Client: Which surface of the target, a DUF2218 domain-containing protein from Alphaproteobacteria, does this nanobody cover?

The target sequence: MLKFSADVQTTSASKYLQQLCKHFAHKVTVDYTPEEARVQFPPGRCLMLADTETLRFHCQADNEKAMPVIKDIIERHLVKFAWREELTFQWVNEIPAEAEEILLSPAFMTAPESNDQKEGAGEQAH

The starting nanobody: QVQLVESGGGLVQAEGSLRLSCLVSGDVPRLNLMGWYRQAPGKQREFVARIFGDTFIAYADSVRGRFTISKDNSKKTLYLQMGSLQPEDTAVYYCRLASPEEYWGQGTQVTVSS

The two are predicted to dock like this:
């Protein structure tokens, strides 16, 4: 698996995070708030964090072919949303240990140990 | 069992200061992603500050320059130093940990009188 990250400088970080997540949620599993997102792509994962001036991506790709696919999905959609500004992507092939622990966890998309059942589609009559 | 316990809230005059603490107990490997949120009566809970790892810090616009988030990994404690407090800062303040599971504290009341 490959690990990579980028810091994108923008004062619209939270806006773009939410726009990306709303778009991705039509196709893949996404959990997000205005300042934090977890995205489960078919070939990998992404943890997004937003502050006032930075949108940070922490990604894992399952293999070398998946890495450019994930980069392209993120860049293509973000550039489209950010039509009023030029964004710079400087991808590096590393992530902080704190991001790695979250990103690679079996619980990346699941709540902490809880007896509450997830009521997904909710109508599993049985 | 992981628990987050906030302390340090109270009643303070406008322009005053408070320091909130959040003690994390239980077996977590790291304090990876921690933050403070607040909820005033009749309002939705709002983001205040977040620290990711040791260095990636975010603040809500309303508190930037007045509040400082910090963390002591050896004491498993998150802090919020609140300065130049105003009545609109009155709220219950909650601590959050995501590592990777999400945990919340019970909250501590902050009341700023004019």
């Amino acid at each position: 698996m490959l690990k990579f990250s980028a810091d994108v400088q923008t004062t619209s970080a939270s806006k773009y995070l939410q726009q990306l997540c709303k778009h991705f949620a039509h196709k893949v599993t996404v959990d997000y708030t205005p300042e934090e997102a977890r995205v489960q792509f078919p070939p990998g994962r992404c943890l997004m964090l937003a502050d006032t001036e930075t949108l940070r991506f922490h990604c894992q790709a399952d293999n070398e072919k998946a890495m450019p696919v994930i980069k392209d999905i993120i860049e293509r959609h973000l550039v489209k949303f950010a039509w009023r500004e030029e964004l710079t992507f400087q991808w590096v092939n590393e992530i902080p240990a704190e991001a790695e622990e979250i990103l690679l966890s079996p619980a990346f998309m699941t709540a902490p140990e809880s007896n509450d059942q997830k009521e997904g589609a909710g109508e599993q009559a049985h | 069992q992981v628990q987050l316990v906030e302390s340090g809230g109270g009643l303070v005059q406008a322009e005053g200061s408070l320091r909130l603490s959040c003690l994390v107990s239980g077996d977590v490997p790291r304090l990876n992603l921690m933050g403070w949120y607040r909820q005033a009566p009749g309002k939705q809970r709002e983001f205040v500050a977040r620290i990711f790892g040791d260095t990636f810090i975010a603040y809500a616009d309303s508190v930037r320059g007045r509040f400082t988030i910090s963390k002591d990994n050896s004491k498993k404690t998150l802090y919020l130093q609140m300065g130049s407090l105003q009545p609109e800062d009155t709220a219950v303040y909650y601590c959050r940990l995501a590592s990777p599971e999400e945990y919340w504290g019970q909250g501590t009341q902050v009341t700023v009188s004019s």

Consultant: It covers a strand face around target L49, the neighboring loops, and a helix carrying the acidic E98 and E101. Every structure and binding change here comes from a prediction model, not from measurement. Numbering is sequential along each chain, with no antibody scheme.

Client: What does the mutation E101→K in the binder's CDR3 do?

Consultant: The candidate ranks worse. Binder E101 lies against target A107 and P112, while the lysine version has no reliable docking position. Charge reversal may be responsible, though no salt bridge is lost.

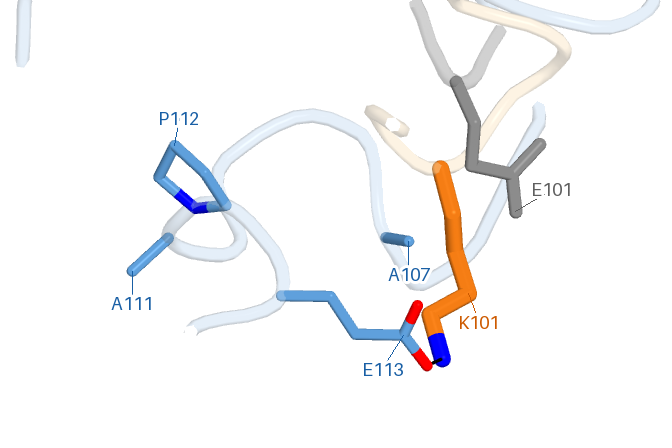
Binder E101→K near target A107 and P112, with the old side chain gray, the new one orange and target residues blue. The close-ups each come from a single predicted structure, whose polar contacts are dashed; some don't hold up in repeat predictions, and the text doesn't count them.

Client: And R50→Y/F52→Y in CDR2?

Consultant: That is expected to reduce affinity sharply, and the pose becomes uncertain. Binder R50 hydrogen-bonds to the backbone of target E35 and A50, and F52 sits against target L49, H58, E98 and A99. Tyrosine may fail to reproduce arginine's bonds, or its hydroxyl may crowd the site around position 52.

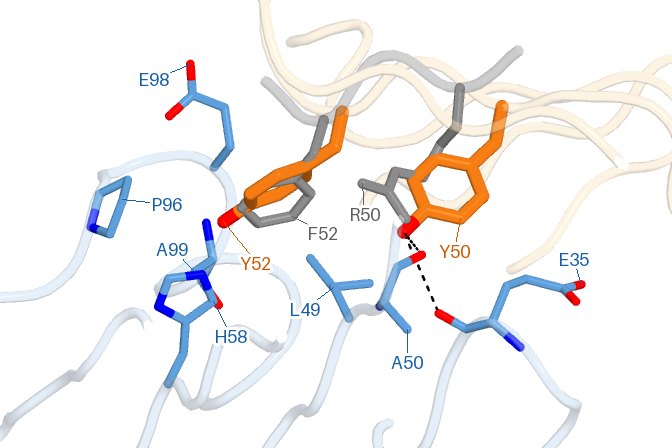
R50→Y/F52→Y with target E35, L49, A50 and H58.

Client: How about N32→Q/D54→S?

Consultant: It ranks far worse, with no dependable pose. Binder N32 touches target E98 and I102 and hydrogen-bonds to target E101, so a longer amide could overshoot. Removing binder D54 should ease repulsion from target E98, but any such benefit is hidden in this pair.

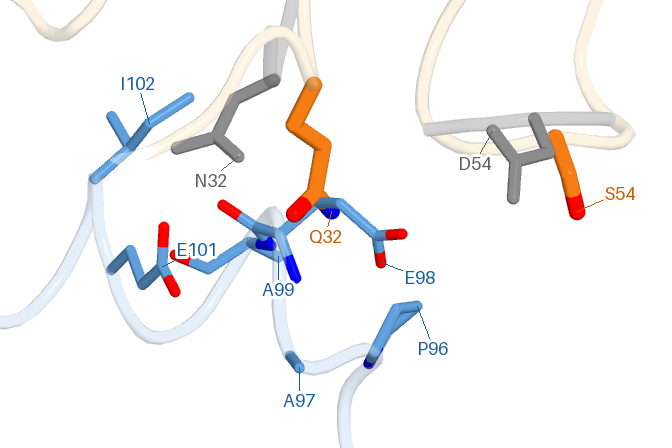
N32→Q/D54→S laid onto the earlier pose, near target E98, E101 and I102.

Client: What happens with F56→Y/E101→I?

Consultant: The pair is computed to be unfavorable and leaves the docking unclear. Binder F56 lies across target L49, D51, T54 and R56. This candidate adds a hydroxyl there and removes the CDR3 acid beside target A107 and P112, and either could matter.

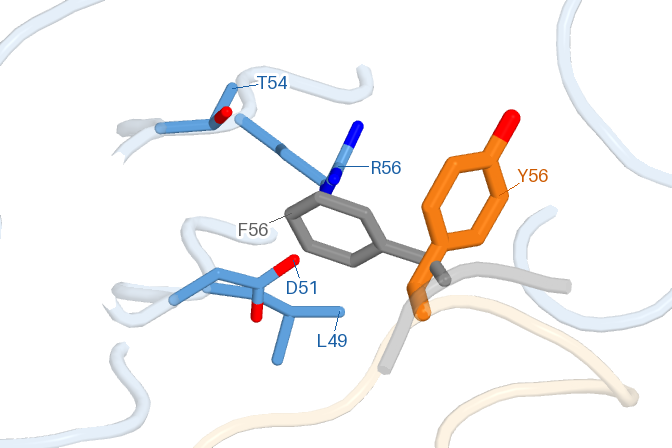
F56→Y with target L49, D51, T54 and R56.

Client: And N32→V/A58→T?

Consultant: Affinity is expected to fall steeply, and no convincing pose emerges. Valine cannot make asparagine's side-chain hydrogen bond to target E101, while threonine adds bulk where binder A58 meets target D51. Their effects cannot be separated.

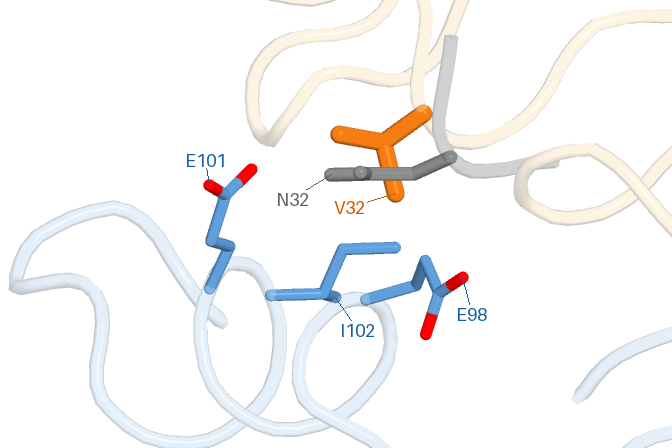
N32→V beside target E98, E101 and I102.

Client: What about R50→L/R96→A?

Consultant: This candidate ranks much worse and has no trustworthy placement. It removes the arginine bonded to the backbone of target E35 and A50, along with the CDR3 arginine that forms a salt bridge with target E36. Nonpolar replacements plausibly leave this acidic patch without partners.

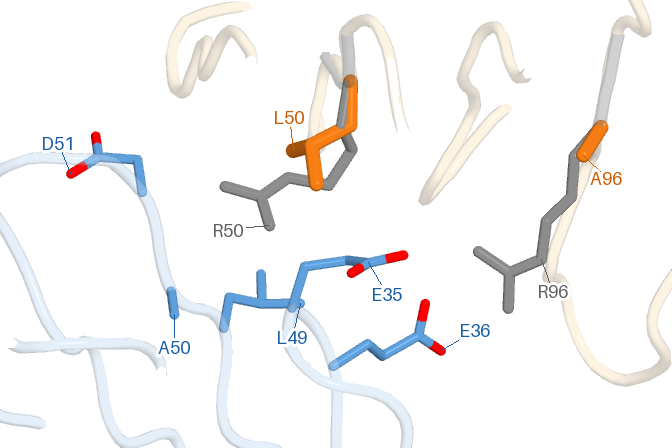
R50→L/R96→A laid onto the earlier pose, near target E35, E36 and A50.

Client: How does F52→L/I57→R fare?

Consultant: It ranks about the same, so the starting design remains the current lead. Leucine keeps target E98 and A99 and picks up P96, but loses L49 and H58. Binder I57 only grazes target D51, and arginine finds no lasting partner. The pose shifts, bringing binder D61 onto target T52 and taking binder L33 off target E36, so gains may offset losses.

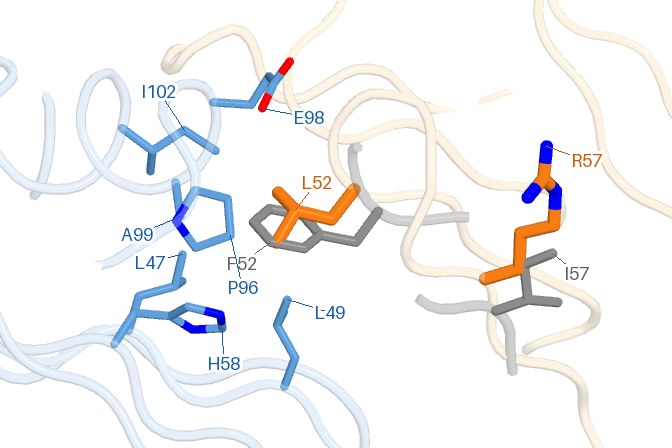
F52→L/I57→R with target L49, H58, P96, E98 and A99.

Client: And R50→Q/R96→H?

Consultant: The computed effect is strongly unfavorable, again without a settled pose. Both replacements can hydrogen-bond, but they are shorter than arginine and largely uncharged. Polarity alone seems insufficient for at least one of the contacts with target E35, A50 and E36.

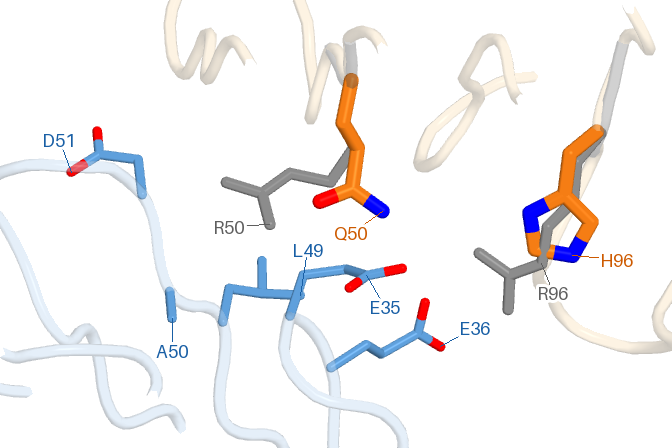
R50→Q/R96→H laid onto the earlier pose, near target E35, E36 and A50.

Client: What does P29→S/E101→D do?

Consultant: It is expected to enhance affinity and becomes the current lead. Binder P29 has no stable contact, whereas serine brushes target E101. In CDR3, aspartate keeps the negative charge but only skims target A107 and leaves P112. Serine may let CDR1 settle against the helix, but these faint contacts do not establish which mutation helps.

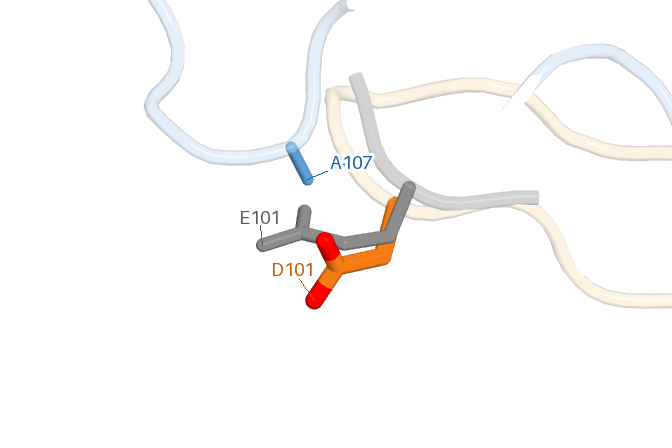
Binder E101→D near target A107, with the old binder laid onto the new pose.

Client: From there, what about F56→Y/E102→I?

Consultant: It ranks far worse, and its placement is uncertain. In the current lead, binder E102 rests on target P112 and E113 and hydrogen-bonds to the E113 backbone. Isoleucine's side chain cannot make that bond, though the altered ring at 56 could also contribute.

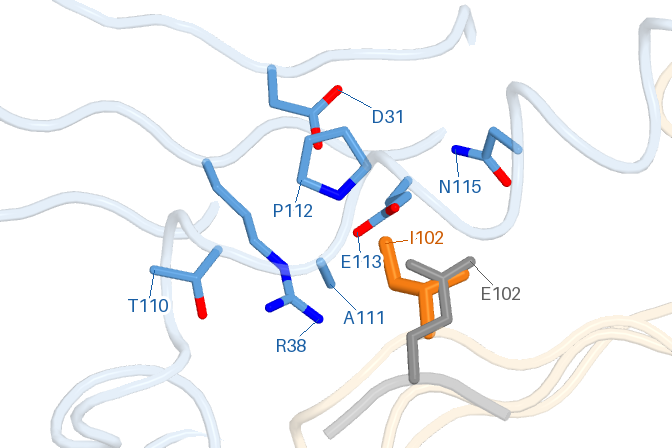
E102→I near target P112 and E113.

Client: And F56→N/E102→D?

Consultant: A large loss of affinity is expected, with no reliable pose. Asparagine gives up the broad ring over target L49, and aspartate keeps the charge at 102 but may fall short of the target E113 backbone.

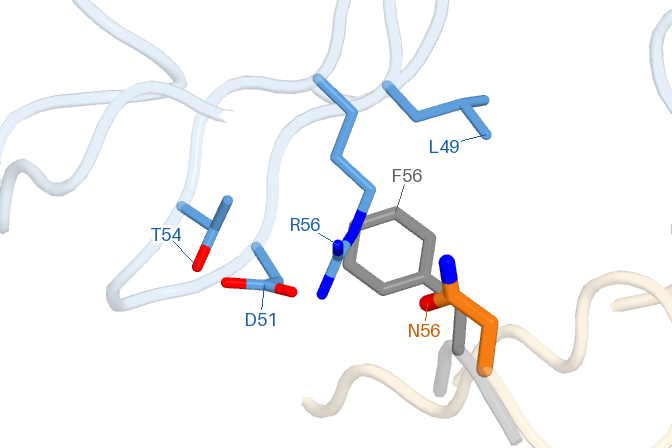
F56→N with target L49, D51, T54 and R56.

Client: What about F56→N alone?

Consultant: That ranks worse. Asparagine still touches target R56 but loses L49, D51 and T54, probably because it is too small and polar to cover them. The drop is milder than with E102→D included, suggesting that shortening binder E102 carries its own cost.

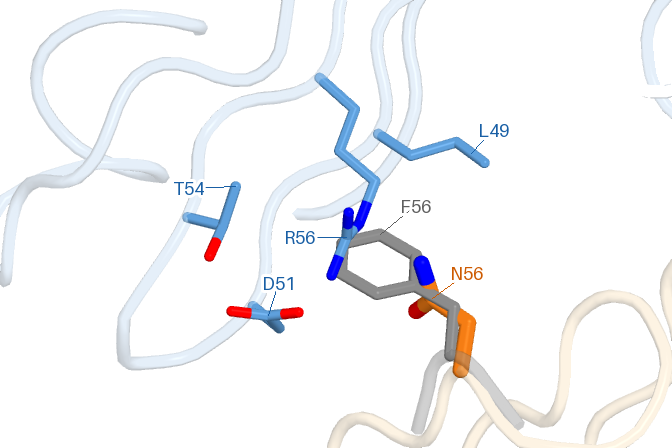
F56→N alone, near target L49, D51, T54 and R56.

Client: And F56→Y alone?

Consultant: It is computed to be unfavorable. Tyrosine also retains only target R56, so even an added hydroxyl seems to upset the fit. Elsewhere, binder Y37 gains target E35, R50 forms a salt bridge with target D51, and P100 meets target I102, while binder N32 loses I102 and F52 loses H58. The steeper fall with E102→I included again points to a role for that glutamate.

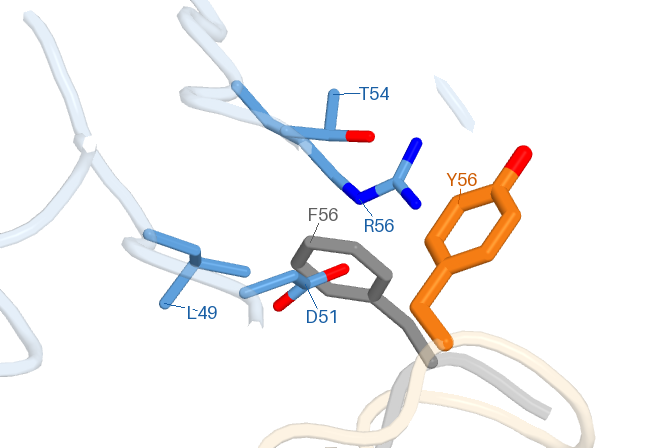
F56→Y alone, near target L49, D51, T54 and R56.

Client: How does R96→K/P100→R compare?

Consultant: It ranks better and takes over as the current lead. Binder P100 rests on target S105, whereas arginine lies against target E101 and hydrogen-bonds through the backbone with S105. Lysine barely reaches target E36, giving up the salt bridge and a contact with P112, but also the proximity to positively charged R38. Binder N32 gains a bond to the target E98 backbone, and binder R64 loses one to T52. Positive charge beside the acidic helix may explain the gain, though this pair alone cannot show it.

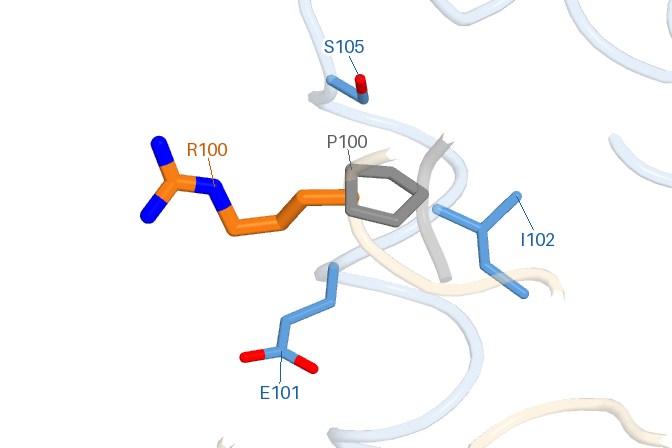
P100→R with target E101, I102 and S105.

Client: What about R30→N in CDR1?

Consultant: That is computed to be highly unfavorable, and the docking becomes unclear. Binder R30 lies along target A97 and E98 and forms a salt bridge with target E101. Asparagine has neither the charge nor the reach, and since it is the only mutation, this arginine looks like an anchor.

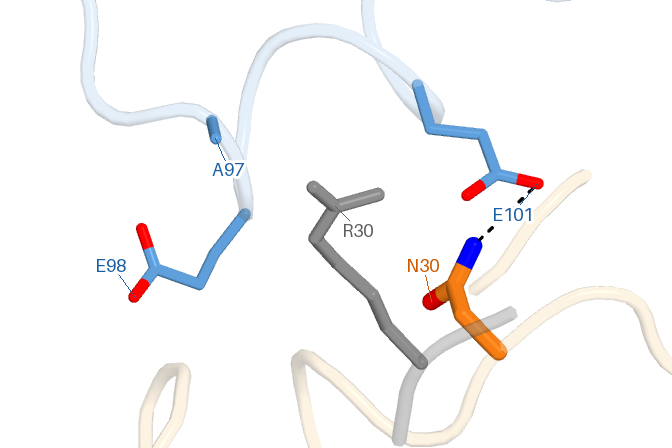
R30→N beside target A97, E98 and E101.

Client: And K96→R?

Consultant: Expected affinity rises, making this the current lead. Lysine's faint contact gives way to the restored salt bridge with target E36, which apparently outweighs repulsion from target R38. This candidate also differs from the P29→S/E101→D design only by P100→R, so that mutation is favorable in its own right.

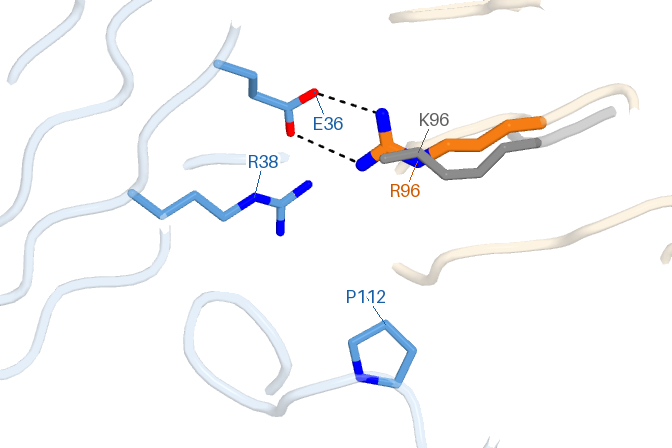
K96→R with target E36, R38 and P112.

Client: What does A58→G do?

Consultant: The candidate ranks worse. Alanine's methyl sits against target D51, which glycine hardly touches. Binder R64 gains contact with target T52, but binder E102 loses P112. Lost packing or a looser backbone could account for the result.

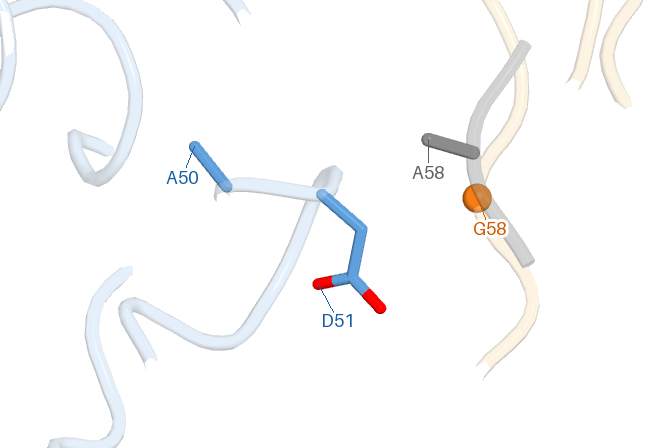
A58→G next to target A50 and D51.

Client: And N32→L/R50→F?

Consultant: It is expected to reduce affinity greatly and yields no dependable pose. Binder N32 hydrogen-bonds to target E101 and the E98 backbone, and R50 to the backbone of target E35 and A50. Neither hydrophobic side chain can supply such bonds, although the blame cannot be divided between them.

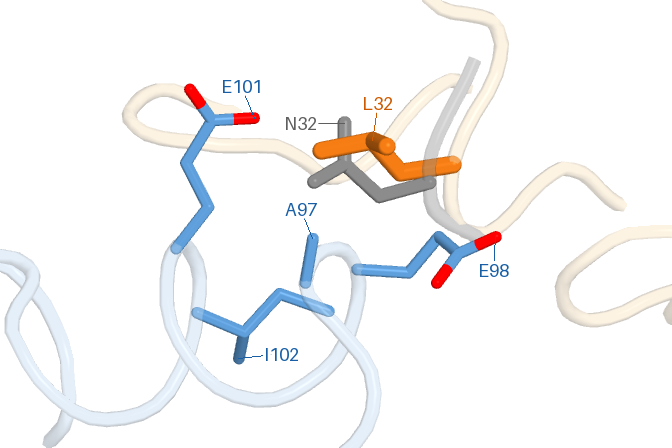
N32→L near target A97, E98, E101 and I102.

Client: Which design is best overall?

Consultant: The one carrying P29→S/P100→R/E101→D, with arginine back at 96. It ranks far better than the start and has a confidently predicted interface, in which binder S29 hydrogen-bonds to target E101.

Its sequence: QVQLVESGGGLVQAEGSLRLSCLVSGDVSRLNLMGWYRQAPGKQREFVARIFGDTFIAYADSVRGRFTISKDNSKKTLYLQMGSLQPEDTAVYYCRLASRDEYWGQGTQVTVSS

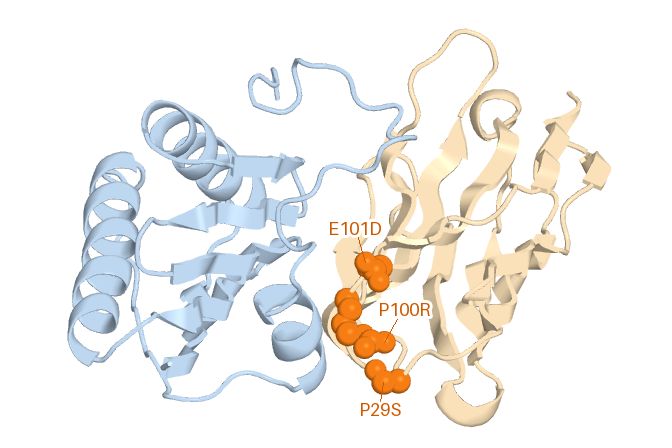
The final complex, with the target pale blue, the binder pale orange and side chains that differ from the start as orange spheres.

Client: So what does this target want from a binder?

Consultant: The predictions favor long, positive side chains facing its acids: binder R30 and R100 at target E101, and arginine over lysine at 96, facing target E36. On the strand face they favor phenylalanine at binder 56 and alanine over glycine at 58. Binder F52 spans strand and helix, though leucine is tolerated there alongside I57→R.

They also support keeping binder N32 and R50 as hydrogen-bond donors and E102 near target P112, and adopting S29 with D101, although all that evidence comes from paired mutations. They argue against lysine at binder 101, tyrosine or asparagine at 56, shortening and neutralizing R30, and replacing the hydrogen-bonding side chains with hydrophobic ones.